Side-chain choices for a minibinder against NagR

How can a small protein cover exposed nonpolar side chains while also accommodating the charged groups beside them? This site on the HTH-type transcriptional repressor NagR poses that problem. A helix and loop bearing alanine, valine and leucine lie next to strands rich in arginine, a residue that is costly to bury without polar partners.

Target sequence: MRELVATLSTGQRLPSERELAVRWNVSRMTLRHATDMLVAEGLLVRRQGTGTFVAGRPVIRALGLTSFSQDMRSRGLRPGSLLVSFRTLPADTALAGALQVVLDEPLFQFTRVRLGDGEPLAVETTWLPVASAPGLSEADLSGSLYEVLAKRYGIITTTARIAIEPILPDERVQTLLGIDGGQACLRLRMVDSDADGRVVMVANCVYRGDKYHLLADVADAAGATTGVRP

Starting binder, 86 residues: MDVKERVLANRDKFKNAADMAKFLIKLYEEIGDEKAADLLKRYLKEAENYLNSIMPGILSTDELTKGFLDGFFYVYGLEELNKILD

Modelled complex:
């Protein structure tokens, strides 16, 4: 079954369970179990009275220090961004702590809709100190922020802490992504740091859950000795 | 009075970043630097209201307070103090 699904395009209808049972010489119950597993995995979608269809495949992002643009290009998609807002504001309590700056430190704040082949995939809001990137402008935000920070400011991110949670989108996110309020999304909150442990920036990102999945390879508990201390 | 020396002399009394911030408030009040004391008080008042220290989802209240103090020490020329709570 998986090999058949792999050969079909997104939205393509599967042959009926009866047709497949005959073709593969298996019981309809056996086939239904296999189909149920693939529906549970999100590879197929049942539509009552219409059939079973190949689900759209999400972009799989490996958790790491790759930019959105790198992720899109690695999958043969054209990266893009629409700048929604760009402003300066004083650091509040949470941002001052997260960015390792004093209260009222001037911060850039900007929101981008991130695109793959022109399709909105994510809403990303980013904060960083104005003093870290003096002269950063709207023109710098059309592409990869990581590349601008590295090339123009000598700022290299080496680590990130990422919190991931499921959400339903609010009206603003619905409008920006062209989705309804029932579309599951992933909210990523990120704190990016350089090699010295200095925080470079923080971000709050909302990804379409149907278009963007995360992958993490985990060998041991978080570089560590979870629950075990000397 | 040298703030750095006073903090270092009391380093073993700080259980967390909030304890250090409270100590600094008293020091700056003694010195008469109302701006420094007020900045620390503003931050600490809100930071102590976080119940679930991971409630914004990524950093604990202590980590946030330490991050703020790192920024405060940079502004006040006290970067040597960044490592006291390590």
């Amino acid at each position: 079954m998986r090999e058949l699904v792999a050969t079909l395009s997104t939205g393509q209808r599967l042959p009926s369970e009866r047709e497949l049972a005959v073709r593969w010489n298996v019981s309809r119950m056996t086939l239904r179990h296999a189909t149920d597993m693939l529906v549970a995995e999100g590879l197929l979608v049942r539509r009552q009275g219409t059939g079973t269809f190949v689900a759209g495949r999400p972009v799989i992002r490996a958790l790491g220090l790759t930019s959105f643009s790198q992720d899109m290009r690695s999958r043969g998609l054209r990266p893009g961004s629409l700048l929604v807002s760009f402003r300066t504001l004083p650091a509040d309590t949470a941002l001052a702590g997260a960015l390792q700056v004093v209260l009222d430190e001037p911060l850039f704040q900007f929101t981008r809709v991130r695109l793959g082949d022109g399709e909105p995939l994510a809403v990303e809001t980013t904060w960083l100190p104005v003093a870290s990137a003096p002269g950063l402008s709207e023109a710098d935000l059309s592409g990869s922020l990581y590349e601008v920070l590295a090339k123009r400011y000598g700022i290299i991110t080496t680590t990130a802490r990422i919190a991931i949670e499921p959400i339903l989108p609010d009206e603003r996110v619905q409008t920006l992504l062209g989705i309804d309020g029932g579309q599951a999304c992933l909210r990523l909150r990120m704190v990016d740091s350089d090699a010295d442990g200095r925080v470079v920036m923080v971000a709050n990102c909302v990804y379409r859950g149907d278009k963007y999945h995360l992958l993490a390879d985990v060998a041991d508990a978080a570089g560590a000795t979870t629950g075990v201390r000397p | 009075m040298d703030v750095k020396e006073r903090v270092l002399a009391n380093r073993d009394k700080f259980k967390n970043a909030a304890d250090m911030a409270k100590f600094l408030i008293k020091l700056y009040e003694e010195i008469g630097d109302e701006k420094a004391a007020d900045l620390l008080k503003r931050y600490l008042k809100e930071a102590e209201n976080y119940l679930n220290s991971i409630m914004p989802g990524i950093l604990s209240t202590d980590e946030l307070t330490k991050g703020f103090l790192d920024g405060f020490f940079y502004v006040y020329g006290l970067e040597e103090l960044n490592k006291i709570l390590d």

The structures here are predictions, and every outcome is inferred from them rather than measured.

In the starting model, binder helices 3 and 4 lie against the target from T93 to D104, while the loop between them reaches the strands carrying target R161 and R189. Each variant is built on the incumbent, the best design so far, and compared with it. Substitutions are always in the binder, and all residues numbered 93 or above belong to the target.

1. Q: How does L59Y, in the loop between helices 3 and 4, compare with the start? A: It ranks lower. Binder L59 rests against target A98 and R161, whereas the tyrosine variant has no reliably predicted placement. A larger, stiffer side chain may fit poorly between the target's helix and strand. The starting design remains the incumbent.

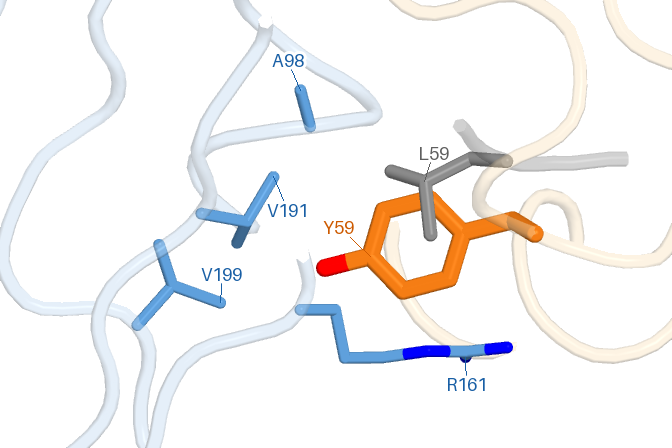
L59Y is shown near target A98, R161 and V191, with the old side chain in gray, the new one in orange and target residues in blue. Dashes in these pictures mark polar contacts in a single prediction; the text follows the consensus of the predictions, so the two can differ.

2. Q: What follows from Y74R, in helix 4? A: The variant ranks far higher. The tyrosine has no consistent partner on the target, but arginine hydrogen-bonds to the backbone of target Q100 and lies against R198. Its long reach and hydrogen-bond donors plausibly outweigh the cost of bringing two positive charges close together. Y74R is carried forward.

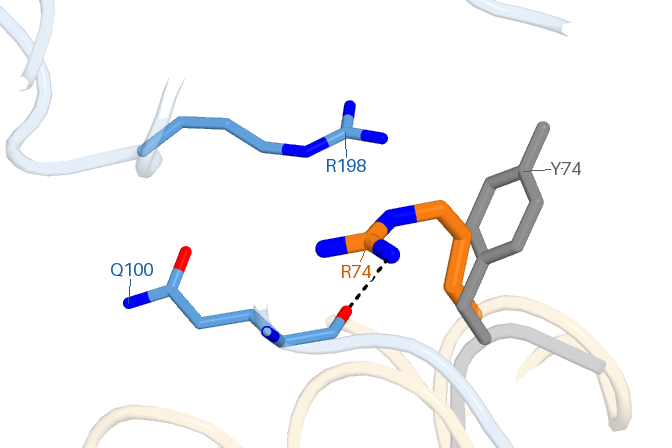
Y74R is shown with target Q100 and R198.

3. Q: Where does the loop substitution I58Y place the design? A: Lower than the incumbent. Isoleucine nestles among target R161, A163, R189 and V191, with a backbone hydrogen bond to R161. Tyrosine keeps only the contact with A163 and adds a hydrogen bond to E165. That new polar contact apparently does not repay the lost packing and backbone bond, so I58 stays.

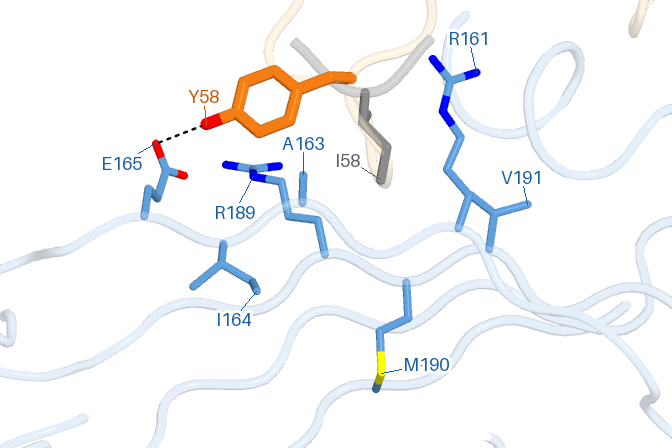
I58Y is shown among target R161, A163, E165, R189 and V191.

4. Q: How does G71V, in helix 4, fare? A: It ranks far lower. Binder G71 only grazes target Q100, V101 and V102, and with valine the binder's position becomes uncertain. Because glycine has no side chain, it probably lets the helix approach this target loop more closely than a branched residue can.

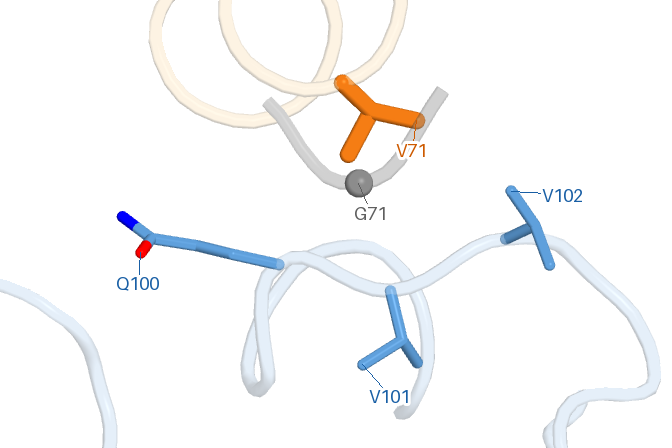
G71V is shown beside target Q100, V101 and V102.

5. Q: What happens with R42D+I58V+R74M, spanning helix 3, the loop and helix 4? A: The combination ranks far lower, and no dependable complex is predicted. Binder R42 normally touches target L103 and forms a salt bridge with D104, which aspartate would be expected to repel. Valine shortens the side chain facing the target's strands, and methionine cannot donate arginine's hydrogen bond to Q100. Any of these could contribute.

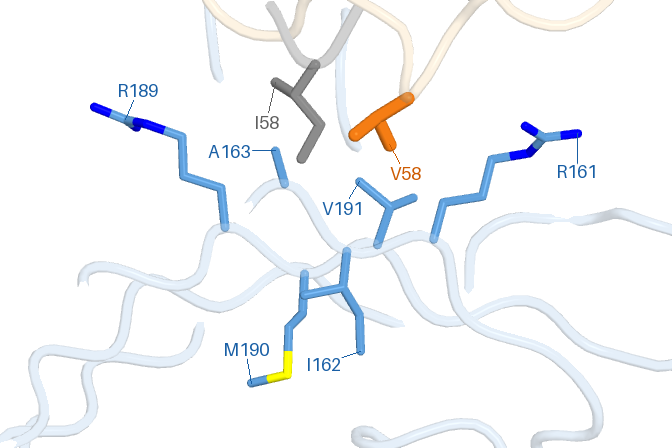
I58V is shown with target R161, A163, R189 and V191.

6. Q: How does R42F+L64S+D70A, across helices 3 and 4, compare? A: It ranks far lower, with no clear binding arrangement. Phenylalanine cannot keep the salt bridge to target D104, and serine puts a small polar group where leucine covers target G97 and A98. Binder D70 only brushes Q100. The first two substitutions look more costly chemically, but this variant does not separate their effects.

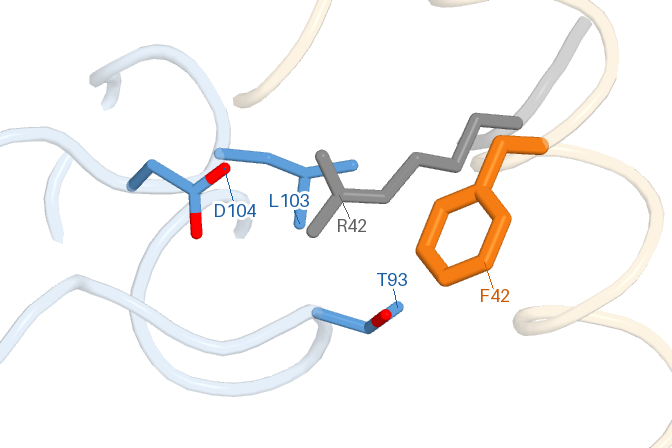
R42F is shown with target T93, L103 and D104.

7. Q: What is the result of I58E+D70K+G71S, in the loop and helix 4? A: A far lower rank, and the model cannot place the binder with confidence. Glutamate might seem suited to target R161 and R189, but the isoleucine it replaces also meets nonpolar A163 and V191. Lysine reverses a charge near target Q100, and serine adds bulk where valine also fares poorly. Lost packing and crowding are both plausible causes.

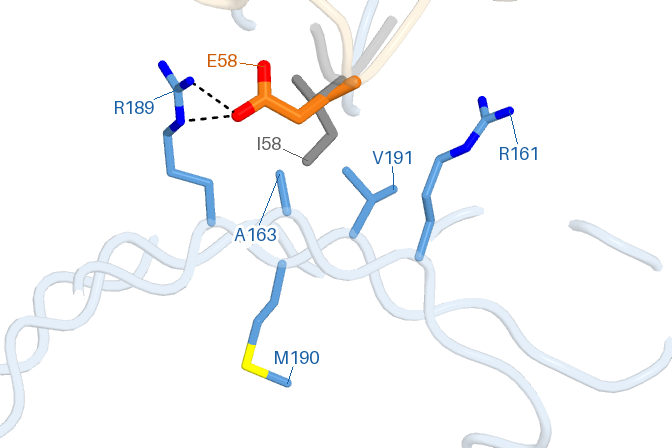
I58E is shown among target R161, A163, R189 and V191.

8. Q: Where does L39A+E63L+G67A, in helices 3 and 4, land? A: It ranks far lower and yields no trustworthy geometry. L39A trims a side chain resting on target V102, while E63L removes the charge that pairs with target R161. G67A adds a methyl group where the binder skims target A96, G97, Q100 and V101, possibly crowding them. The share due to each is unknown.

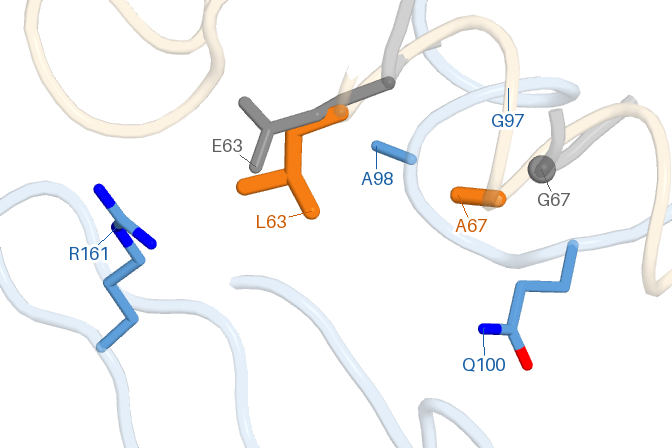
G67A and E63L are shown with target G97, A98, Q100 and R161.

9. Q: What does R74Q, in helix 4, do? A: The design ranks lower. Glutamine makes no lasting contact with the target, giving up both the hydrogen bond to the Q100 backbone and the packing against R198. It removes the like-charge pairing and can still donate hydrogen bonds, which suggests that arginine's extra reach matters here. R74 stays.

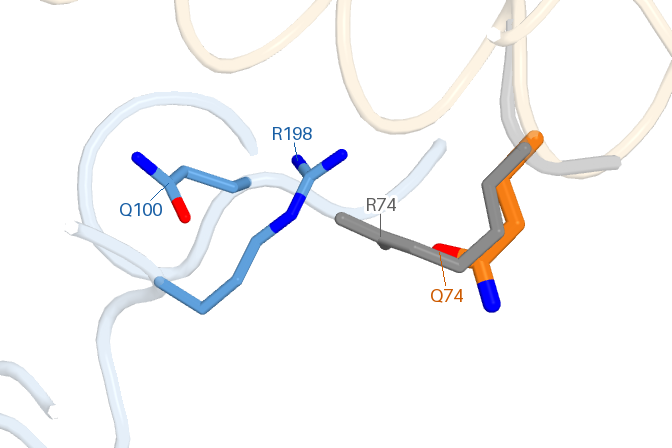
R74Q is shown beside target Q100 and R198.

10. Q: How does E46F+E63R+D70S, in helices 3 and 4, fare? A: This variant ranks far lower, and its placement is unresolved. Phenylalanine cannot reproduce the hydrogen bond from binder E46 to target T93. E63R turns the salt bridge with target R161 into a potential repulsion, and D70S alters a glancing contact with Q100. The charge reversal is a reasonable suspect, though it is not tested alone.

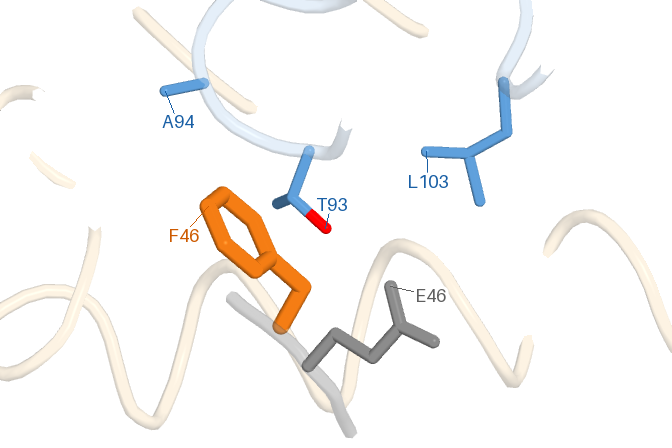
E46F is shown near target T93, A94 and L103, with the variant laid onto the earlier design's pose.

11. Q: What comes of R6L+A9K+I58K, in helix 1 and the loop? A: It ranks far lower, without a convincing predicted complex. Binder R6 and A9 have no regular contact with the target, whereas I58K brings a positive charge toward target R161 and R189. Repulsion there could explain the result, although the helix 1 substitutions might also disturb the binder's own fold.

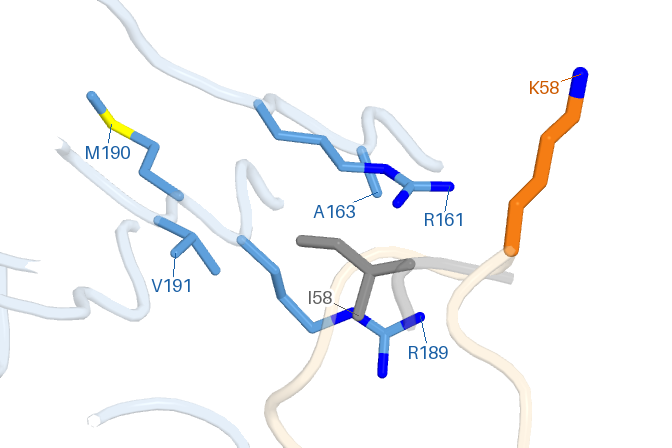
I58K is shown with target R161, A163, R189 and V191.

12. Q: How does E46G+L59I+D70R, spanning helix 3, the loop and helix 4, compare? A: It ranks higher. Arginine lies against target Q100, which aspartate only grazes, and binder M55 gains contact with target R189. However, glycine gives up the hydrogen bond to T93, and position 59 trades packing on A98 for faint contact with R161 and V191. Binder I58 also loses its backbone bond to R161 and its packing against R189 and V191. The contacts alone do not explain the gain. All three substitutions pass into the new incumbent.

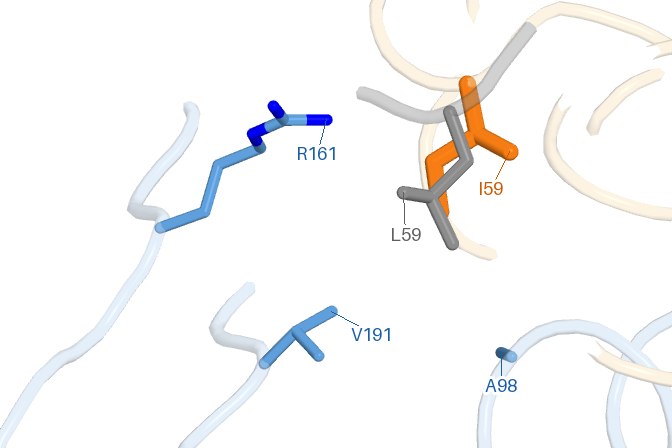
L59I is shown with target A98, R161 and V191.

13. Q: What is the effect of P56D, in the loop? A: The variant ranks higher. Proline rests against target R189 in the incumbent, whereas D56 makes a backbone hydrogen bond to it. Binder I58 regains its backbone bond to R161 and its packing against R189, and I59 settles onto A98, although M55 leaves R189. Releasing proline's backbone constraint may let the loop reseat, and a negative charge may suit the nearby arginines. P56D is carried forward.

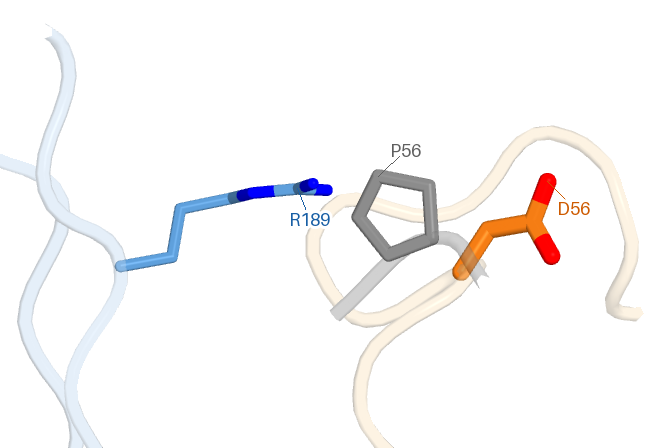
P56D is shown beside target R189.

14. Q: Where does L39Y+I54T+D56E, in helix 3 and the loop, place the design? A: It ranks lower. Leucine covers target V102 and L103, but tyrosine merely brushes L103, and binder Y43 loses its own contact with that residue. Threonine keeps isoleucine's contact with target W127 but not with N204. Positions 54 and 56 retain their backbone bonds to R189, so reduced packing is the likelier cause, though no single substitution can be blamed.

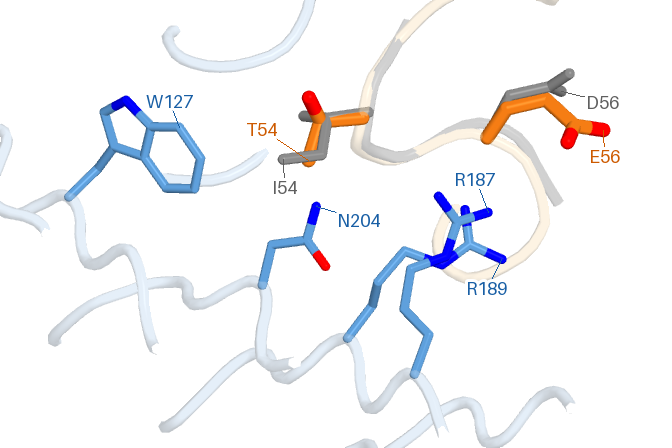
I54T and D56E are shown with target W127, R187, R189 and N204.

15. Q: How does Y43Q, in helix 3, fare? A: Its rank is lower than the incumbent's. The tyrosine ring lies against target T93 and L103, while glutamine only skims these and A96. Binder L64 picks up contact with T93, apparently without making up the difference. A broad ring seems to cover this patch better than a flexible polar chain.

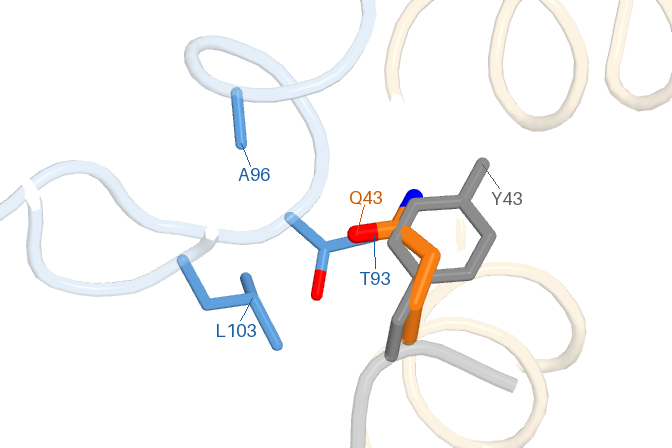
Y43Q is shown with target T93, A96 and L103.

16. Q: What happens with I58A+L64Y+R70Y, in the loop and helix 4? A: The combination ranks far lower. Alanine keeps the backbone bond to target R161 but loses isoleucine's packing against R161, A163 and R189. Y64 retains contact with A94 and G97 and adds A98, Y70 still meets Q100, and binder M55 returns to R189. The visible losses point to position 58, but the two tyrosines may carry costs of their own. The incumbent stands.

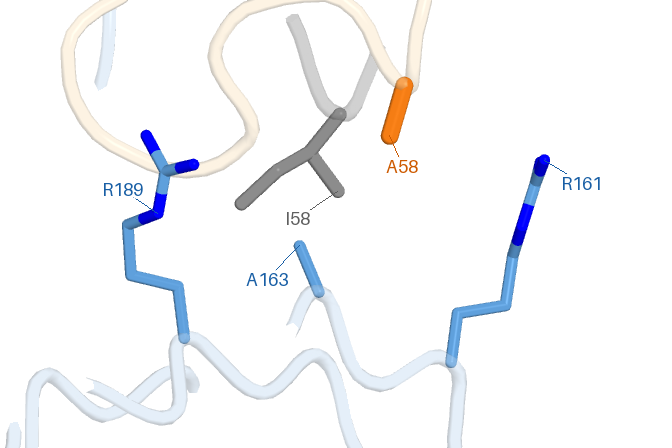
I58A is shown with target R161, A163 and R189.

The best design overall is variant 13, which carries E46G+P56D+L59I+D70R+Y74R relative to the start. It ranks far higher than the starting binder, and its interface is predicted with confidence.

Final sequence: MDVKERVLANRDKFKNAADMAKFLIKLYEEIGDEKAADLLKRYLKGAENYLNSIMDGIISTDELTKGFLRGFFRVYGLEELNKILD

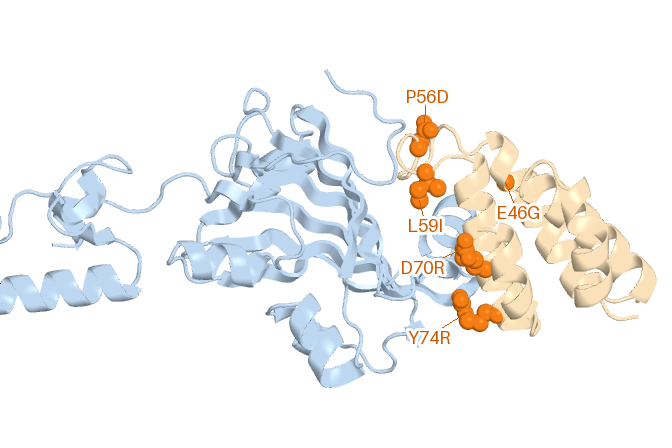
The whole final complex is shown with the target in pale blue, the binder in pale orange and the side chains that differ from the start as orange spheres.

What does this target want from a binder? Along target T93 to L103, the predictions favor nonpolar cover, supplied here by binder L39, Y43, Y50, I59, L64, F68 and V75. Single substitutions support tyrosine over glutamine at 43, an aliphatic side chain over tyrosine at 59, and glycine over valine at 71. At 74 they favor arginine, which reaches the backbone of target Q100 despite the neighboring R198. Binder R70 also meets Q100, but its support comes only in combination with G46 and I59.

On the target's strands, the predictions favor a loop that combines backbone hydrogen bonds to R161 and R189 with close packing: aspartate at 56, isoleucine at 58 and, less certainly, isoleucine at 54. The best model also keeps salt bridges from binder R42 to target D104 and from binder E63 to target R161, though neither is tested alone.

The predictions disfavor added bulk at 58, 59 and 71, and glutamine at 43 or 74. On the weaker evidence of combined substitutions, they also argue against a charged or smaller side chain at 58, replacing leucine at 39 or 64, and removing or reversing the charges at 42 and 63.